The target is a DUF4365 domain-containing protein from Verrucomicrobiota.

Target sequence: MVEVQFHGFTFEKWVRDTIFGGYQGDYMQRWDVPPEANICEIIPAKQRGLPVSIKSAKYGSPIGLGDILRQRQIDRPFLMIVGFWCQRVPSEKWFEEIDVAHFSEKTWSTLWGGLTVENLRQIDAVVKNLSEHYSLVRKQAQTWKRTTAEVATSRIVVNPKIDSKSQRRIQCSLPFDEFWRQVGRVPVQQAHPKLFGRDFPNPIRSSSRTFN

Starting binder sequence: MINISKEALKEALFDKFGDALDEIDGDLLDSIIDDALEFIQEIGDFDALFEAMSEWVDYLDYLEAEGELEKMSDEEKRRVFRRFLERERRRQR

Predicted complex (target, then binder):
């Protein structure tokens, strides 16, 4: 069974298969699991029927959330399930903590501090202005981030991503410590993390299979 | 066949693989997105694309842990991605 765990979707797929009845959705839908698929009785009643985002990140690292405008505009309660991994040896990826943060609309809004949708729309338009050279846009975004008081009040980290080619976007991330503050416990690196009482099948094994 | 713009595909890829893709040089990243776009337009199966990309990311993580990743050129990294895509093409037949 070692090679069955090789896929990069292994964490998200395991969550869907184990917790959400093997739910598969449209690749473009907003939530990894929509409210109507979050019905399993192993999920606490307060958390059933909420949309779900499933993420993974290196243990101790911020959780990448993707597009900042999409995340800022979340206007309903949701669950964030996160698996934190370490590459313990080249051939083995271990998920060492897994848990669920339950965000109310108010809690989510509070994490953004004074940073508003309008603030973000303005800077997003600046970075997406393709008539401007990328180096100028990058400096403008960096200056905006450094000097804008509302950004300093946000617990969500603003990550402008601008390069000479295809990247003209502003992403965001949730700090490791902020996720665990929302969960309400101290994380502990371990070999057998659980999600709703179900063990993750560590480790994910890989081999060097290069095409020569 | 899936009709998807390069921008929409890019958003989907960053949503699934953003932390890994943030570590990749912009020229390589653009080439990877082009290869992924070609694949999805031909094959029409996002799960297959995402499996190929996740295998590629896992392989890069493996090489990094061995201390071998910095020895690879961007051209070599792209060639490996294209090999994973070709493996998925064969599986779809």

All structures and binding changes here are computed rather than measured, and reflect how a structure prediction model judges each mutant's interface.

The first mutant swaps D to F at position 15 and F to L at position 84 of the binder. Predicted binding is preserved. D15 forms a salt bridge with target K55 but sits near the like-charged target D32. F15 trades that bridge for packing on D32 and a backbone hydrogen bond to K55, while L84 settles against target F211. Gains and losses may cancel, and the starting binder stays the best design so far.

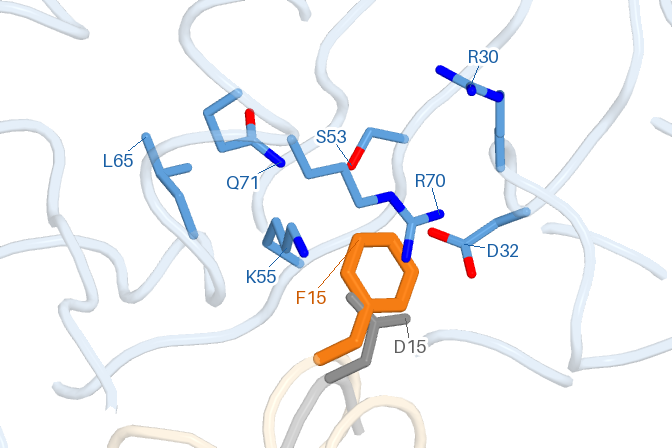
D to F at position 15 near target D32 and K55, with the old side chain gray, the new one orange and target residues blue. In every panel, a dashed line is a polar contact in that particular model; the text goes by what most predictions agree on, which may be fewer bonds.

With E to L at position 55 and A to G at position 65, the modelled hold on the target is neither firmer nor looser. Leucine packs on target H7 and F211, where glutamate made little contact, but glycine lacks the methyl group that rested on target P90. Neither swap is kept.

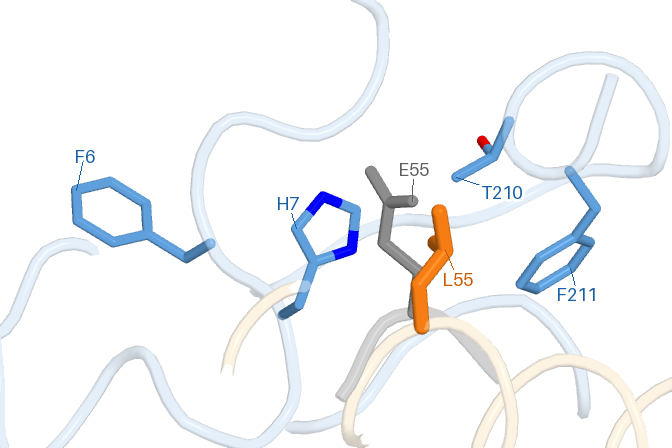
E to L at position 55, with target F6, H7 and F211.

Swapping Y to K at position 62 and A to D at position 65 greatly weakens predicted affinity. Both original residues, in binder helix 3, pack on target P90, and the tyrosine also covers target S91 and S208. Charged side chains may suit this patch less well, but the mutant cannot be placed reliably enough to tell. It is dropped.

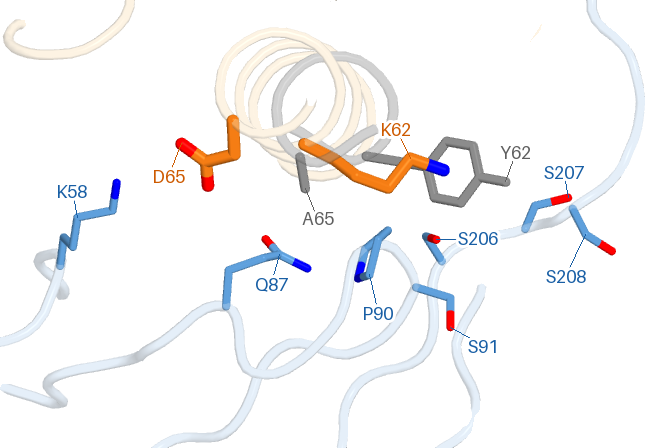
Y to K at position 62 and A to D at position 65, with target Q87, P90 and S91.

What I to L at position 2 and Y to E at position 59 do is leave predicted binding as it was. Leucine lies on target Y27 just as isoleucine did. E59 adds a salt bridge to target R209 with no evident benefit, so the starting binder stands.

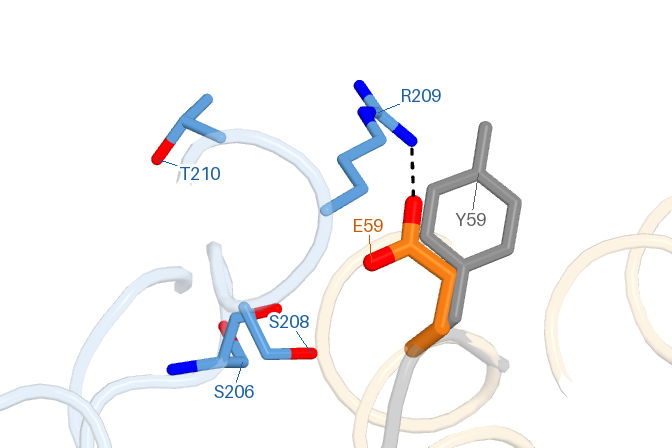
Y to E at position 59, with target S208, R209 and T210.

Taken together, K to E at position 10 and A to E at position 65 appear to disfavor binding strongly in the model. Originally, binder K10 hydrogen bonds to the backbone of target S166, and A65 touches target P90. The mutant's pose is too uncertain to interpret, and it is discarded. Both mutants with an acid at position 65 fare badly, though each carries another swap.

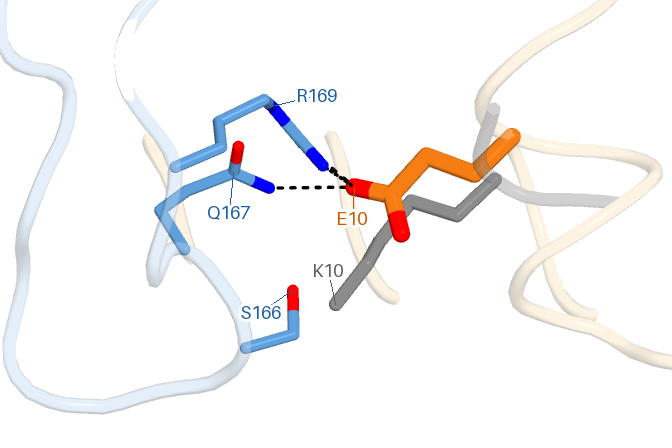
K to E at position 10, with target S166, Q167 and R169.

Under F to M at position 50 and R to E at position 87, predicted binding is improved. The flexible methionine reaches target F9, whereas phenylalanine had no stable contact. Position 87, in helix 4, leaves target F211 for a salt bridge with target R209, and binder Y59 and F84 now pack on that arginine too. Either swap could be responsible, and both are carried forward.

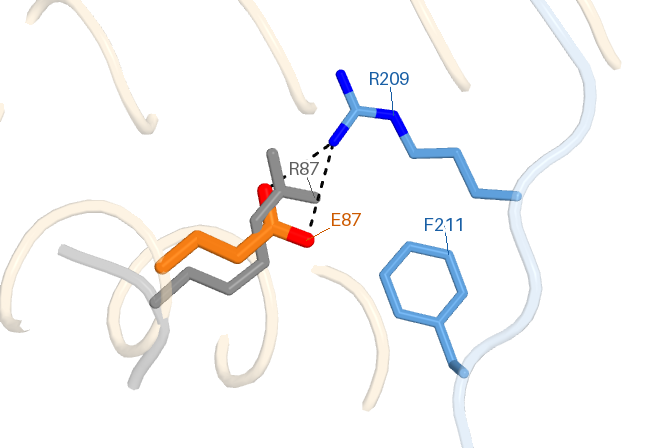
R to E at position 87, with target R209 and F211.

Judged against this new best design, a mutant with K to E at position 10 and Y to N at position 62 has a looser predicted hold. E10 turns a like-charge approach to target R169 into a salt bridge, but loses the hydrogen bond to target S166. N62 makes hydrogen bonds and still touches target P90, yet covers less of the nearby serines than tyrosine did. The lost coverage may outweigh the polar gains, and neither swap stays.

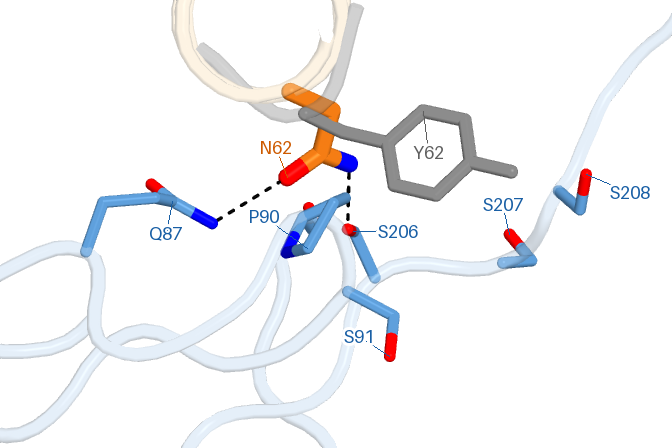
Y to N at position 62, with target Q87, P90 and S206.

The pairing of K to D at position 10 with D to E at position 15 weakens predicted affinity and is set aside. D10 bridges to target R169 instead of bonding to target S166, and the longer E15 leaves target K55 for target R70. Binder Y62 also loses some contact. Pairing an acid with R169 looks sensible, but no mutant with an acid at position 10 comes out ahead.

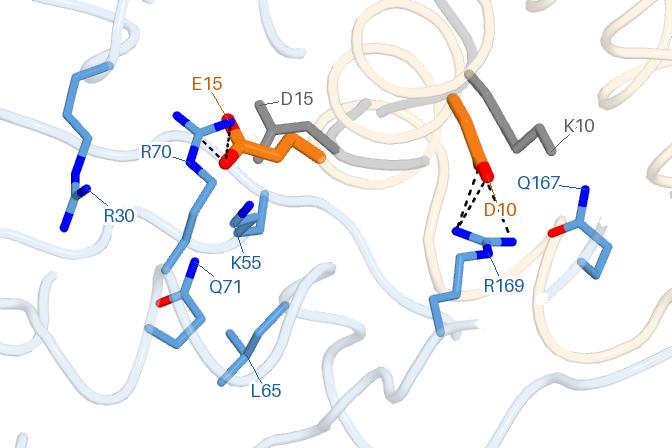
D to E at position 15 and K to D at position 10, with target K55, R70 and R169.

The effect of E to N at position 11 and E to Y at position 55 is to reduce predicted binding. N11 gives up a salt bridge with target R70 for a hydrogen bond to target R169, and binder D15 loses its bridge to target K55. Y55 spreads over target F6, H7 and G8, apparently without repaying those losses. The best design so far is unchanged.

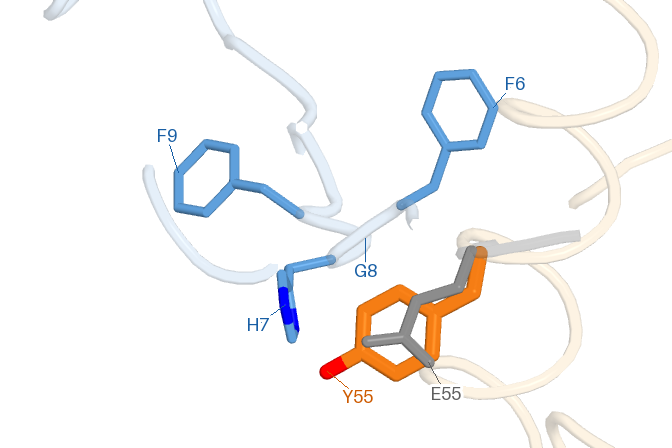
E to Y at position 55, with target F6, H7 and G8.

In the model, G to K at position 26 and D to I at position 47 jointly appear to disfavor binding. K26 packs on target D163 without forming a salt bridge. I47 touches target Q24 and Y27 but cannot make the aspartate's hydrogen bond to Q24, which may be part of the cost. Both swaps are dropped.

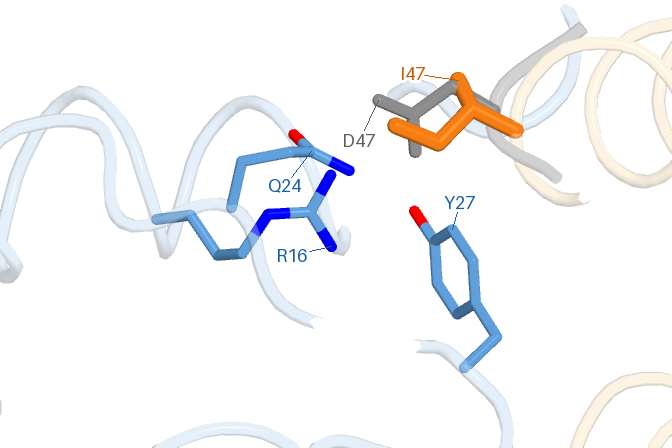
D to I at position 47, with target R16, Q24 and Y27.

With K to A at position 16 and E to D at position 51, predicted binding is severely impaired, and the mutant is not kept. Binder K16 bridges two target acids, E12 and D32, while binder E51 only grazes target H7. Removing the lysine's charge is the likelier cause, although no dependable pose emerges to support this.

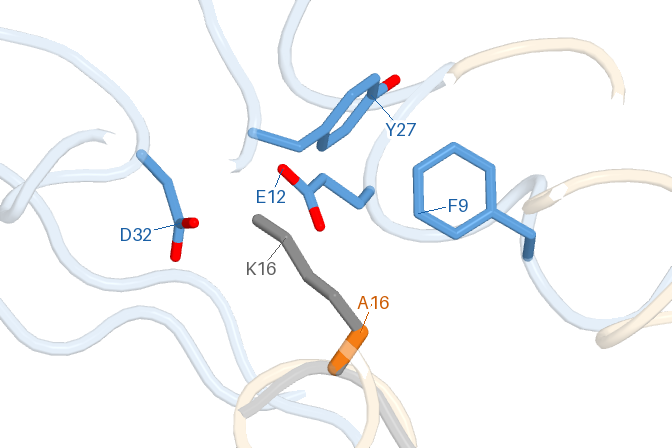
K to A at position 16, with the mutant laid onto the earlier design's pose beside target E12 and D32.

The mutant with M to R at position 50 and E to W at position 66 has a much looser predicted hold than the best design so far. Arginine gives up packing on target F9 and bridges to target E12, but also comes near the positive target R16. W66 rests on target P90, as glutamate did. Charge at position 50 may be the problem, and neither swap is retained.

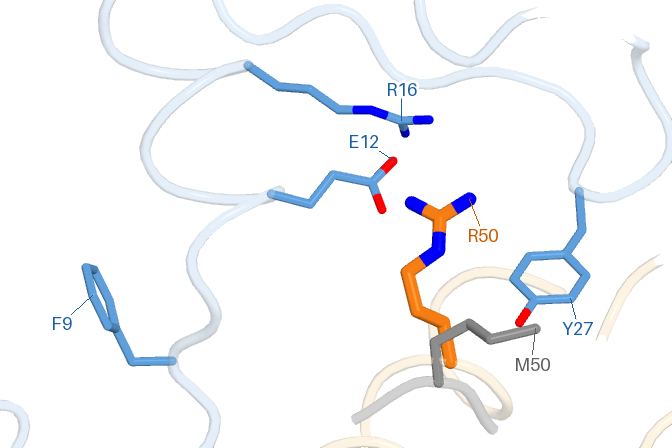
M to R at position 50, with target F9, E12 and R16.

Swapping D to Y at position 15 and D to L at position 61 lowers predicted affinity. Y15 hydrogen bonds to target D32 and S53, and L61 packs on target W85. The new contacts seem not to replace the aspartates' salt bridges to target K55 and K93, and binder Y59 and Y62 lose contacts as well. The mutant is dropped.

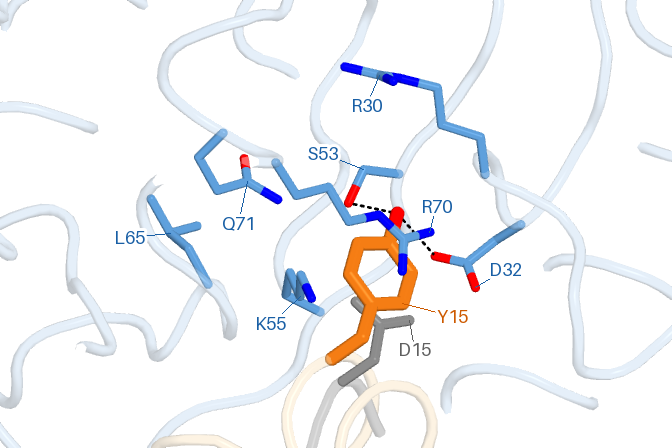
D to Y at position 15, with target D32, S53 and K55.

What D to W at position 61 and E to Y at position 87 do is sharply reduce predicted binding. The rings find target W85 and F6, respectively, but the original salt bridges to target K93 and R209 disappear, with binder E55 taking over R209. Bulky aromatics seem poor substitutes for these acids, and neither is kept.

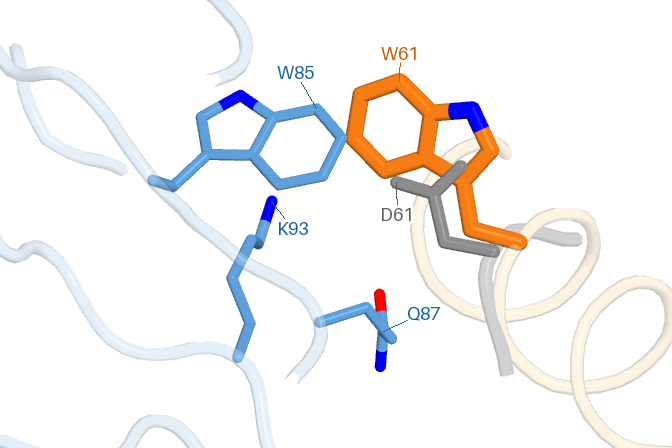
D to W at position 61, with target W85, Q87 and K93.

Taken together, G to E at position 26 and E to G at position 51 appear to favor binding in the model. E26, in helix 2, packs on target D163 and K165 and hydrogen bonds to target S164, which may outweigh the like charge of D163. Glycine at position 51 removes a side chain that contributed little contact. This mutant becomes the best design so far.

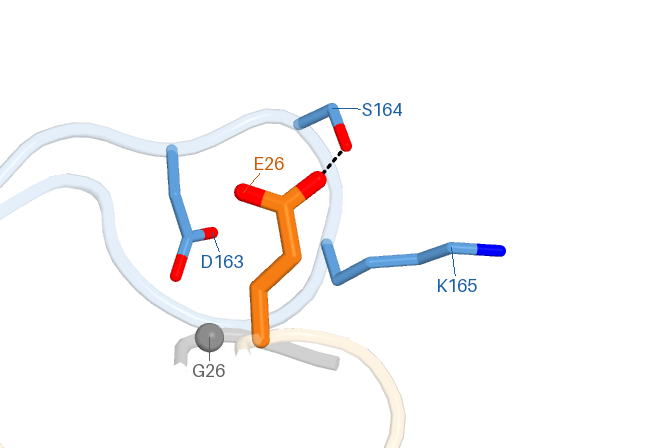
G to E at position 26, with target D163, S164 and K165.

Under A to R at position 20 and A to K at position 65, predicted binding is improved. R20 reaches target W85, which alanine did not, despite the like charge of target K93 nearby. K65 trades packing on target P90 for a hydrogen bond to the backbone of target Q87. Length and a hydrogen bond donor plausibly help there, though binder D61 loses its bridge to K93. Both swaps are carried forward.

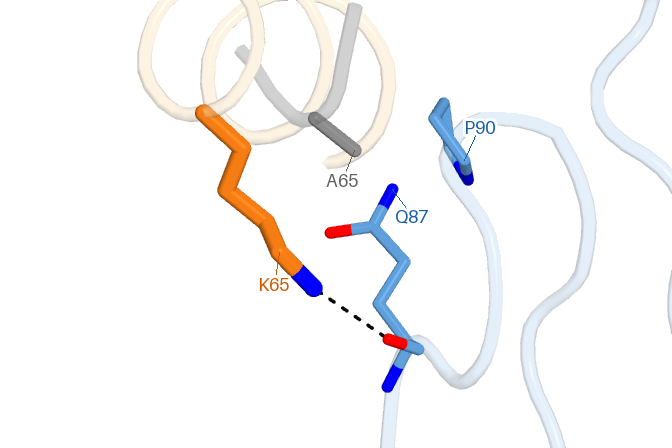
A to K at position 65, with target Q87 and P90.

Against that design, D to E at position 47 and E to M at position 87 give a far looser predicted hold. Binder D47 bridges target K13 and R16 and hydrogen bonds to target Y27, whereas the longer glutamate keeps only R16. M87 cannot form the bridge to target R209. Either loss could explain the drop, and the swaps are discarded.

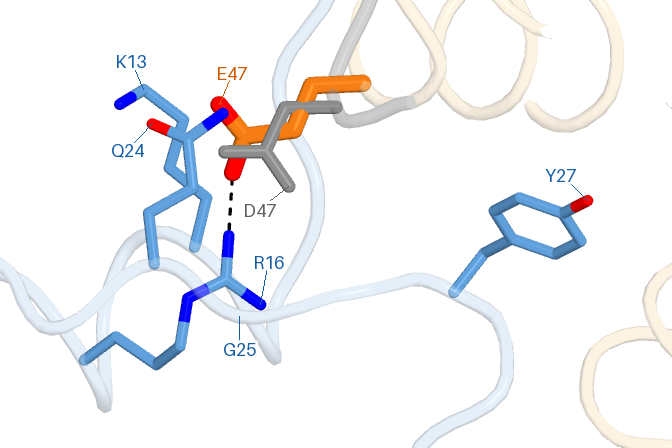
D to E at position 47, with target K13, R16 and Y27.

The best design overall combines A to R at position 20, G to E at 26, F to M at 50, E to G at 51, A to K at 65 and R to E at 87. It is predicted to bind far better than the starting binder, with a confidently modelled interface.

Final binder sequence: MINISKEALKEALFDKFGDRLDEIDEDLLDSIIDDALEFIQEIGDFDALMGAMSEWVDYLDYLEKEGELEKMSDEEKRRVFRRFLEEERRRQR

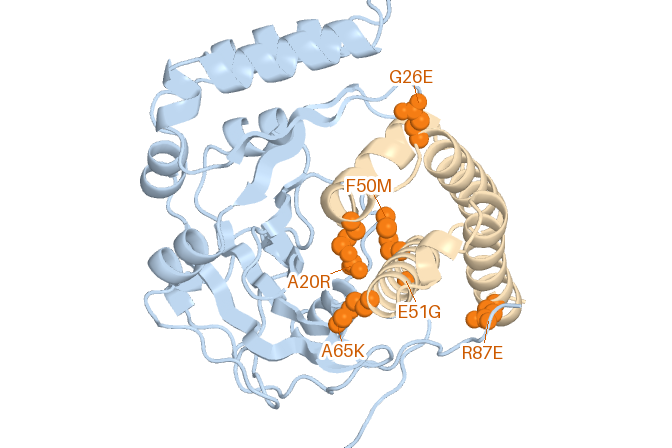
The whole final complex, with the target pale blue, the binder pale orange and side chains that differ from the start as orange spheres.

Every swap was tested in a pair, so conclusions about single positions are inferences. The predictions favor well-placed charges on the binder: K16 between target E12 and D32, D47 against target K13 and R16, and E87 against target R209. D15 pairs with target K55 and R70, though one mutant tolerates phenylalanine there.

They also favor binder Y62 on target P90 and an uncharged M50, which ends up on target Y27. Long polar side chains suit the target's loop backbone, with binder K10 bonding to S166, E26 to S164 and K65 to Q87, while binder R20 packs on target W85.

The predictions argue against acids at binder positions 10 and 65, arginine at 50, hydrophobic replacements at 47, 61 and 87, and removing the lysine at 16. A new salt bridge or extra packing often fails to help when it displaces an existing contact.